# Mutating a nanobody against phosphoribosylglycinamide formyltransferase

The starting design was a 112-residue nanobody that sat against a helical surface of its target, mainly through CDR2. The target was phosphoribosylglycinamide formyltransferase from Chloroflexota, or possibly one domain of it. All structures and outcomes here were predicted rather than measured, and real binding may differ.

Target sequence: MAEQLRELARRIALALPETTESSDHNPAHSAFKVRDKTFCWFLNNHHGDGRIALVMKGMPGAQGVLVDADPARFFVPPYVGHKGWIGLRLDLPDVDWDQAEMLLTEAWRATAPKRVAALLEAAGPRP

Starting nanobody: EVQLVESGGGLVQAGGSLRLSCVASGIDVDDYFFAWYRQPPGNERDWVATIMIFSTLYADSVKGRFTVSRDNAKNTLYLQMNSLEPEDTATYYCWDTYNQIWGQGTLVTVSS

In CDR2, I53 lay against target R11, I12 and A15, and F54 against target L8, I12, W97, D98 and E101. The backbone of binder residues 53 to 55 hydrogen bonded to target E101. CDR1 added a salt bridge from D30 to target R11, while CDR3 and the framework reached target L119, L120 and A122.

Each mutant was made from, and compared with, the best design so far, called the parent sequence.

## D31G and T97S

Computed binding went down sharply with D31G and T97S. Binder D31 had only grazed target A15, and T97 had rested on target L120. The mutant could not be placed reliably. Glycine may loosen a loop and serine lacks threonine's methyl group, but neither effect was isolated.

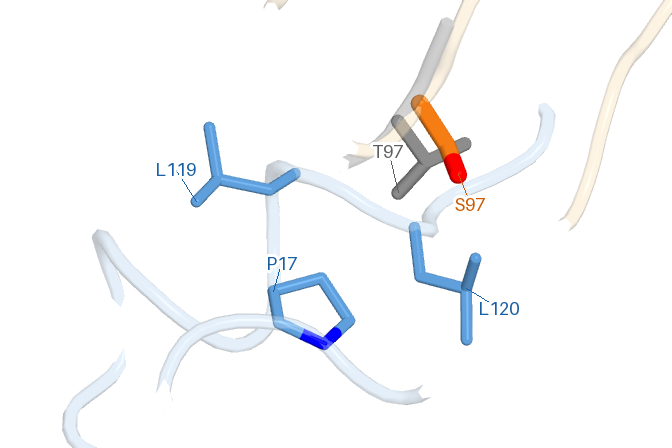
T97S beside target P17, L119 and L120, with the old side chain gray, the new one orange and target residues blue. These views use one predicted model apiece and draw its polar contacts as dashes; a bond that most other predictions lack is treated as absent in the text.

## M52R, S55R and Y98P

Together, M52R, S55R and Y98P left computed binding about level, so the parent sequence stayed. Binder R55 traded serine's side-chain hydrogen bond to target E101 for a salt bridge with target D98 and wider packing. Binder R52, however, lost methionine's contact with target E101 and brought a positive charge near target R109, while P98 gave up tyrosine's faint contacts. Gains and losses may have cancelled.

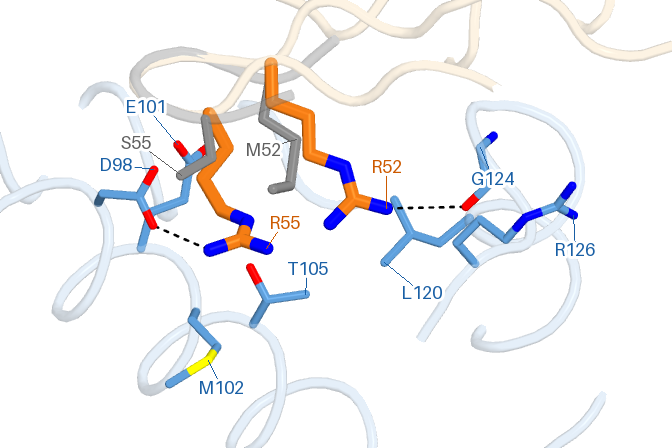
S55R and M52R near target D98, E101, M102 and T105.

## D28P, F33W and T50H

With D28P, F33W and T50H, computed binding went up greatly, and this mutant became the parent sequence. The larger ring of binder W33 kept target L16 and L120 and reached T105 in place of A15. Binder H50 hydrogen bonded to the backbone of target L120, which threonine had hardly reached. Position 28 made no lasting contact before or after.

Elsewhere, binder Y37 replaced W47 against target A122 and bonded to its backbone, and the salt bridge to target R11 passed from binder D30 to D31. A better fit around target L120 is a plausible explanation, though no single mutation can take the credit.

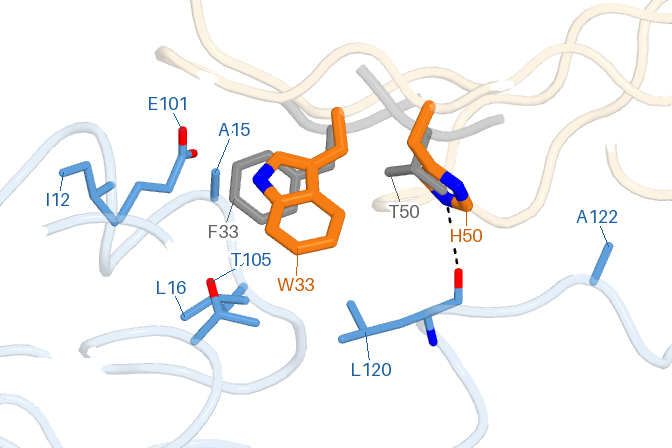
F33W and T50H among target L16, T105, L120 and A122.

## F54R

F54R sent computed binding far down. The binder's phenylalanine had occupied a largely hydrophobic patch formed by target L8, I12 and W97, and with arginine no dependable pose emerged. Burying a charge among those side chains was probably too costly.

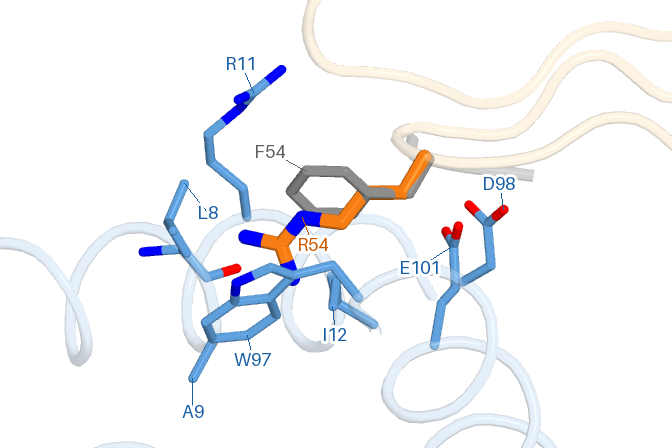
F54R laid onto the parent's pose, near target L8, I12, W97 and E101.

## F54W and Q100V

Computed binding also fell steeply with F54W and Q100V, and the nanobody's placement became uncertain. Tryptophan may have been too bulky for the space beside target I12 and W97. Valine, meanwhile, could not supply the side-chain hydrogen bond that binder Q100 had made to the backbone of target L119. Either could have mattered.

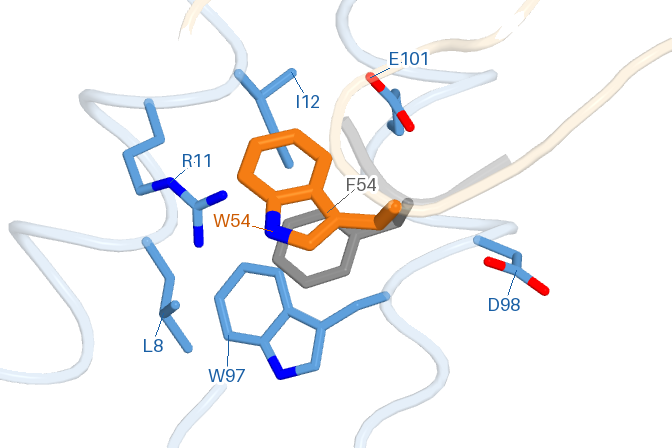
F54W overlaid on the parent's pose, beside target L8, I12 and W97.

## L57F and Y98D

The pair L57F and Y98D brought a large drop in computed binding. Binder L57 had leaned on target M102, while Y98 had only brushed target L14 and A15. A rigid ring might crowd the first site and a charge might suit the second poorly, but there was no trustworthy pose to confirm either idea.

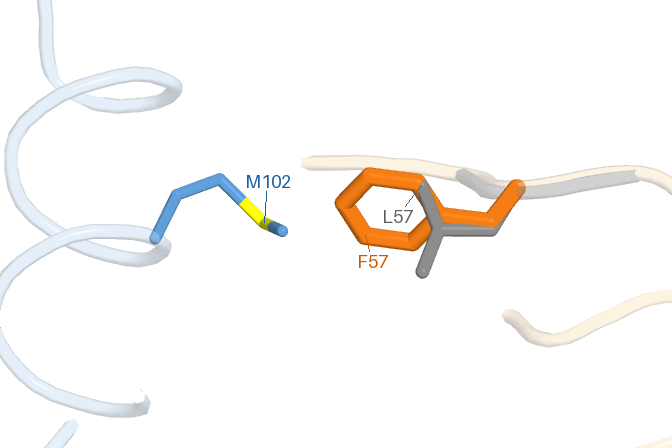
L57F placed on the parent's pose, next to target M102.

## D31S, F54L and T97E

Computed binding went down with D31S, F54L and T97E. Binder S31 lost the salt bridge to target R11. L54 still met the target's hydrophobic patch but no longer lay against E101, and binder E97 kept target L120 while adding a hydrogen bond to the backbone of target E121. The pose shifted, costing the contacts of binder W33 with target L16 and binder Y37 with target A122. These losses may have outweighed the new bond.

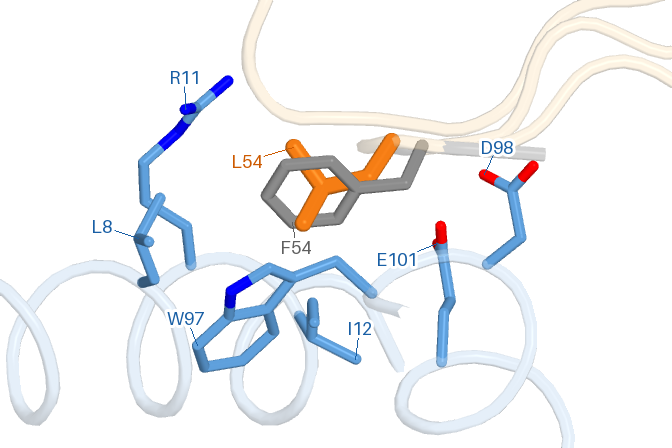
F54L with target L8, I12, W97 and E101.

## D31A

D31A alone raised computed binding and was carried into the parent sequence. Alanine gave up the salt bridge to target R11 and only skimmed target A15, while binder Y98 gained contact with target P17. These contacts do not clearly explain the rise. An exposed salt bridge can be worth little, because both partners must shed water to form it.

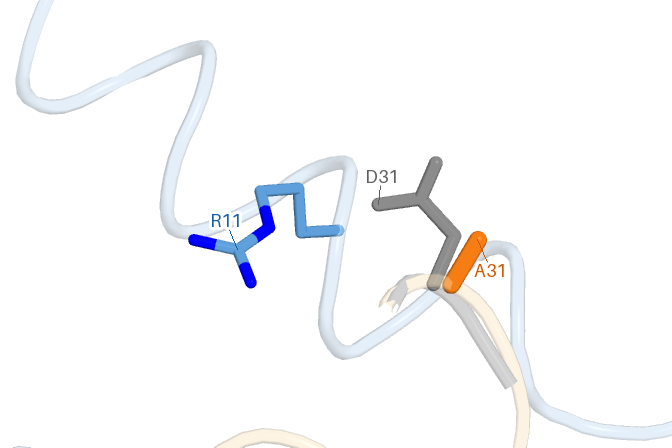
D31A beside target R11.

## Y32P

With Y32P, computed binding dropped a long way. Binder Y32 had made only glancing contact with target L14 and A15, yet the mutant had no well-defined pose. Proline restricts the backbone and removes its amide hydrogen, so it may have distorted CDR1. The tyrosine ring may also have supported the loop.

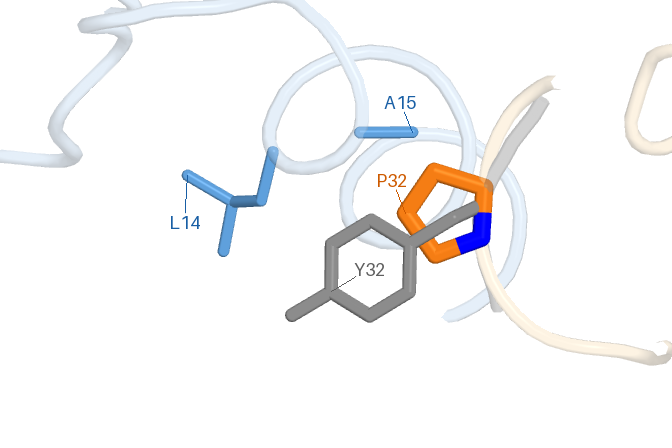
Y32P next to target L14 and A15.

## Y32N, S55R and Y98D

Combining Y32N, S55R and Y98D drove computed binding down heavily and left the placement unresolved. The binder lost rings beside target A15 and P17, along with the small serine that had hydrogen bonded to target D98 and E101. S55R had appeared earlier without a net loss, which casts some suspicion on the ring replacements, although the parent sequence differed then.

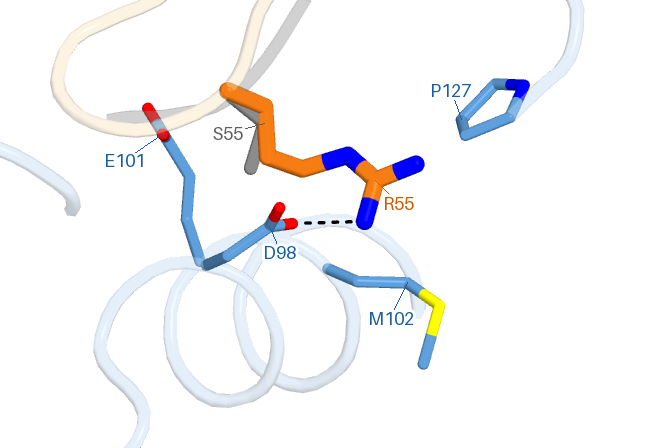
S55R near target D98, E101, M102 and P127.

## S55N and T97S

Computed binding went up with S55N and T97S, and both joined the parent sequence. Binder N55 kept the hydrogen bonds to target E101 and the D98 backbone, and added packing against target D98 and M102. Binder S97 loosened its contact with target L120, and Y98 lost its hold on target P17. The contacts suggest that asparagine supplied the gain, but it was not tested alone.

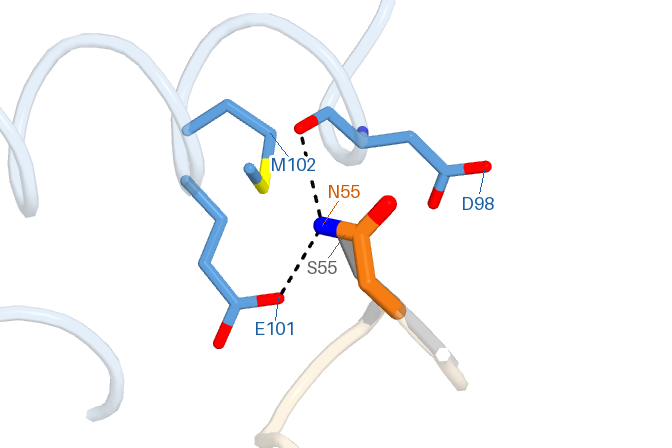
S55N with target D98, E101 and M102.

## D30S, Y32G and I53T

A steep fall in computed binding followed D30S, Y32G and I53T. Binder Y32 and I53 had both covered target A15, with I53 also against target R11, which D30 scarcely reached. No reliable pose remained. The smaller side chains may have removed nonpolar cover from this helix, and glycine may have made CDR1 too flexible.

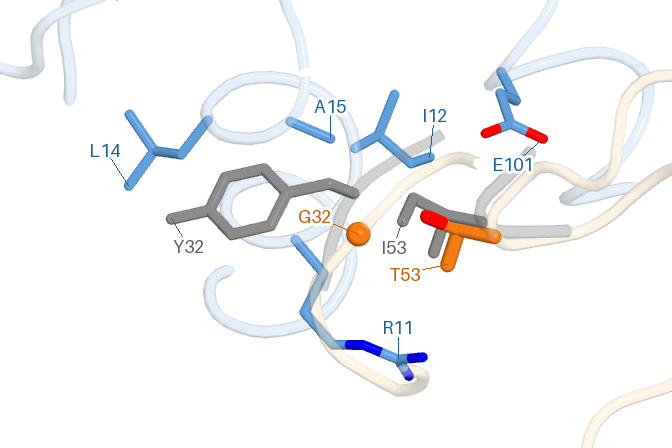
I53T and Y32G laid onto the parent's pose, near target R11, I12, L14 and A15.

## M52R

On its own, M52R lowered computed binding. Methionine had lain against target E101 and M102, whereas arginine kept only E101 and again approached target R109. Binder W33 gained a hydrogen bond to target E101, but N55 switched its side-chain bond from target E101 to D98, and F54 lost some packing. Charge repulsion and this reshuffling probably both contributed.

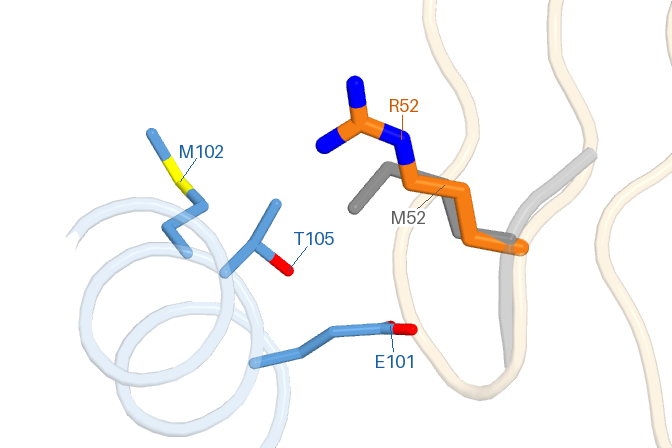
M52R beside target E101, M102 and T105.

## N55S and Q100N

N55S and Q100N took computed binding far down. Binder S55 still bonded to target E101 but lost the contacts with D98 and M102. Binder N100, one methylene shorter than glutamine, no longer reached the backbone of target L119, and the bond from binder H50 to target L120 disappeared too. These conservative changes apparently weakened two parts of the interface at once.

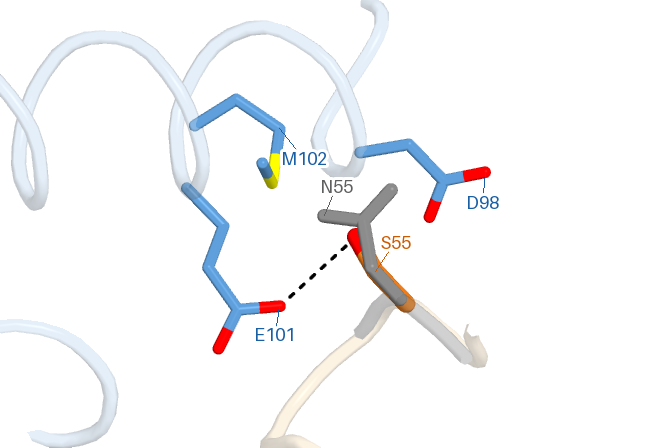
N55S near target D98, E101 and M102.

## H50I, F54Y and W95I

Computed binding declined with H50I, F54Y and W95I, and the nanobody adopted a different pose. Binder I50 met target V65 instead of bonding to L120, and I95 lost tryptophan's contacts with target L120, E121 and A122. Binder Y54 left the hydrophobic patch for a site around target T105, E106 and R109. With the whole binder moved, the new contacts say little about each mutation's fit at the original site.

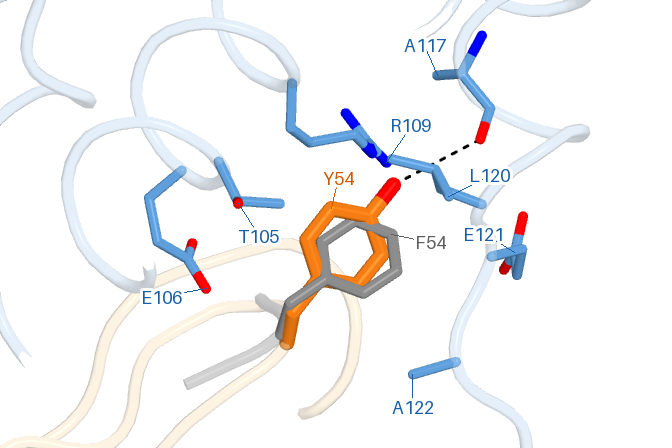
F54Y with the old binder laid onto the new pose, near target T105, E106, R109 and L120.

## Y32M, F54M and S97L

For Y32M, F54M and S97L, computed binding went down sharply, with no convincing pose. Flexible methionines replaced the binder rings that had met target A15 and the patch around target W97, and leucine added bulk near target L119 and L120. Losing the rings' rigid shape is one possible cause, and crowding is another.

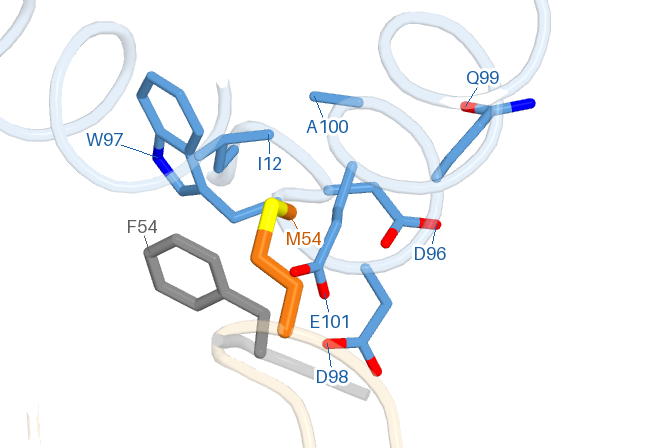
F54M overlaid on the parent's pose, beside target I12, W97, D98 and E101.

## I53Q

The single mutation I53Q cut computed binding severely. Binder I53 had nestled against target R11 and A15 while its backbone bonded to target E101, and the mutant could not be positioned with any certainty. Glutamine has the same backbone groups, so the loss suggests that this site needs a nonpolar side chain.

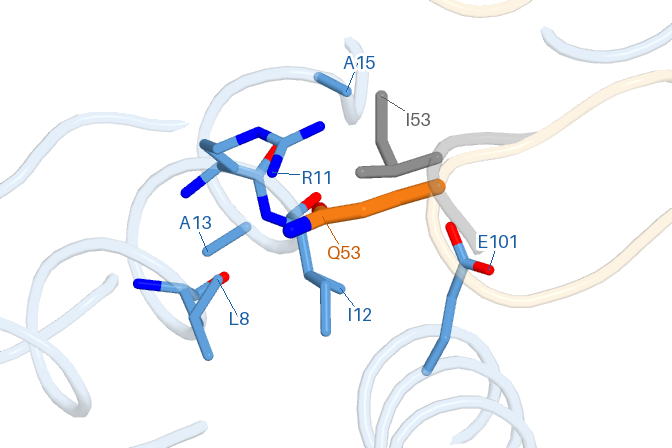
I53Q placed on the parent's pose, among target R11, I12, A15 and E101.

## The final design

The best design overall carried D28P, D31A, F33W, T50H, S55N and T97S. Its computed binding was far above that of the start, and its interface was predicted with confidence.

Final nanobody: EVQLVESGGGLVQAGGSLRLSCVASGIPVDAYWFAWYRQPPGNERDWVAHIMIFNTLYADSVKGRFTVSRDNAKNTLYLQMNSLEPEDTATYYCWDSYNQIWGQGTLVTVSS

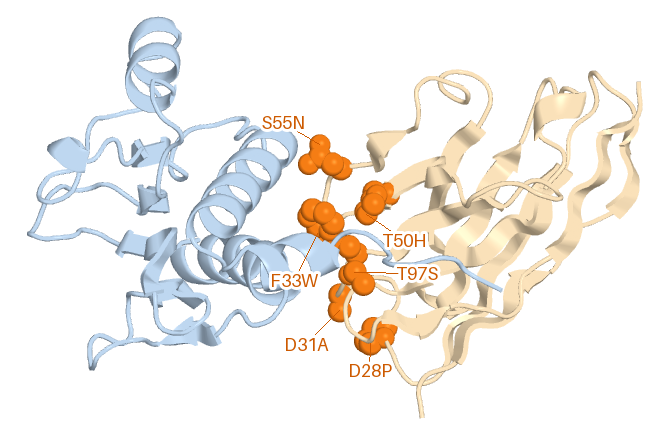
The whole final complex, with the target pale blue, the binder pale orange and side chains that differ from the start as orange spheres.

## What this target wants from a binder

The predictions favored a CDR2 whose backbone hydrogen bonds to target E101, with nonpolar I53 against target R11 and A15, and F54 against target L8, I12 and W97. No mutant that replaced either residue matched its parent. Nearby, they favored uncharged methionine at binder position 52 and an asparagine at 55 that both bonds and packs.

On the other side, the preferred designs surrounded target L119 to A122 with binder rings, notably W33 and W95, and reached the target backbone through hydrogen bonds from Y37, R45, H50 and Q100. This evidence came from contacts and combined mutations, so individual contributions remain uncertain. At binder position 31, alanine was favored over a salt-bridging aspartate.

The clearest things to avoid, each predicted from a single binder mutation, were proline at 32, arginine at 52 near target R109, and glutamine at 53 or arginine at 54, where the target offers a largely nonpolar surface.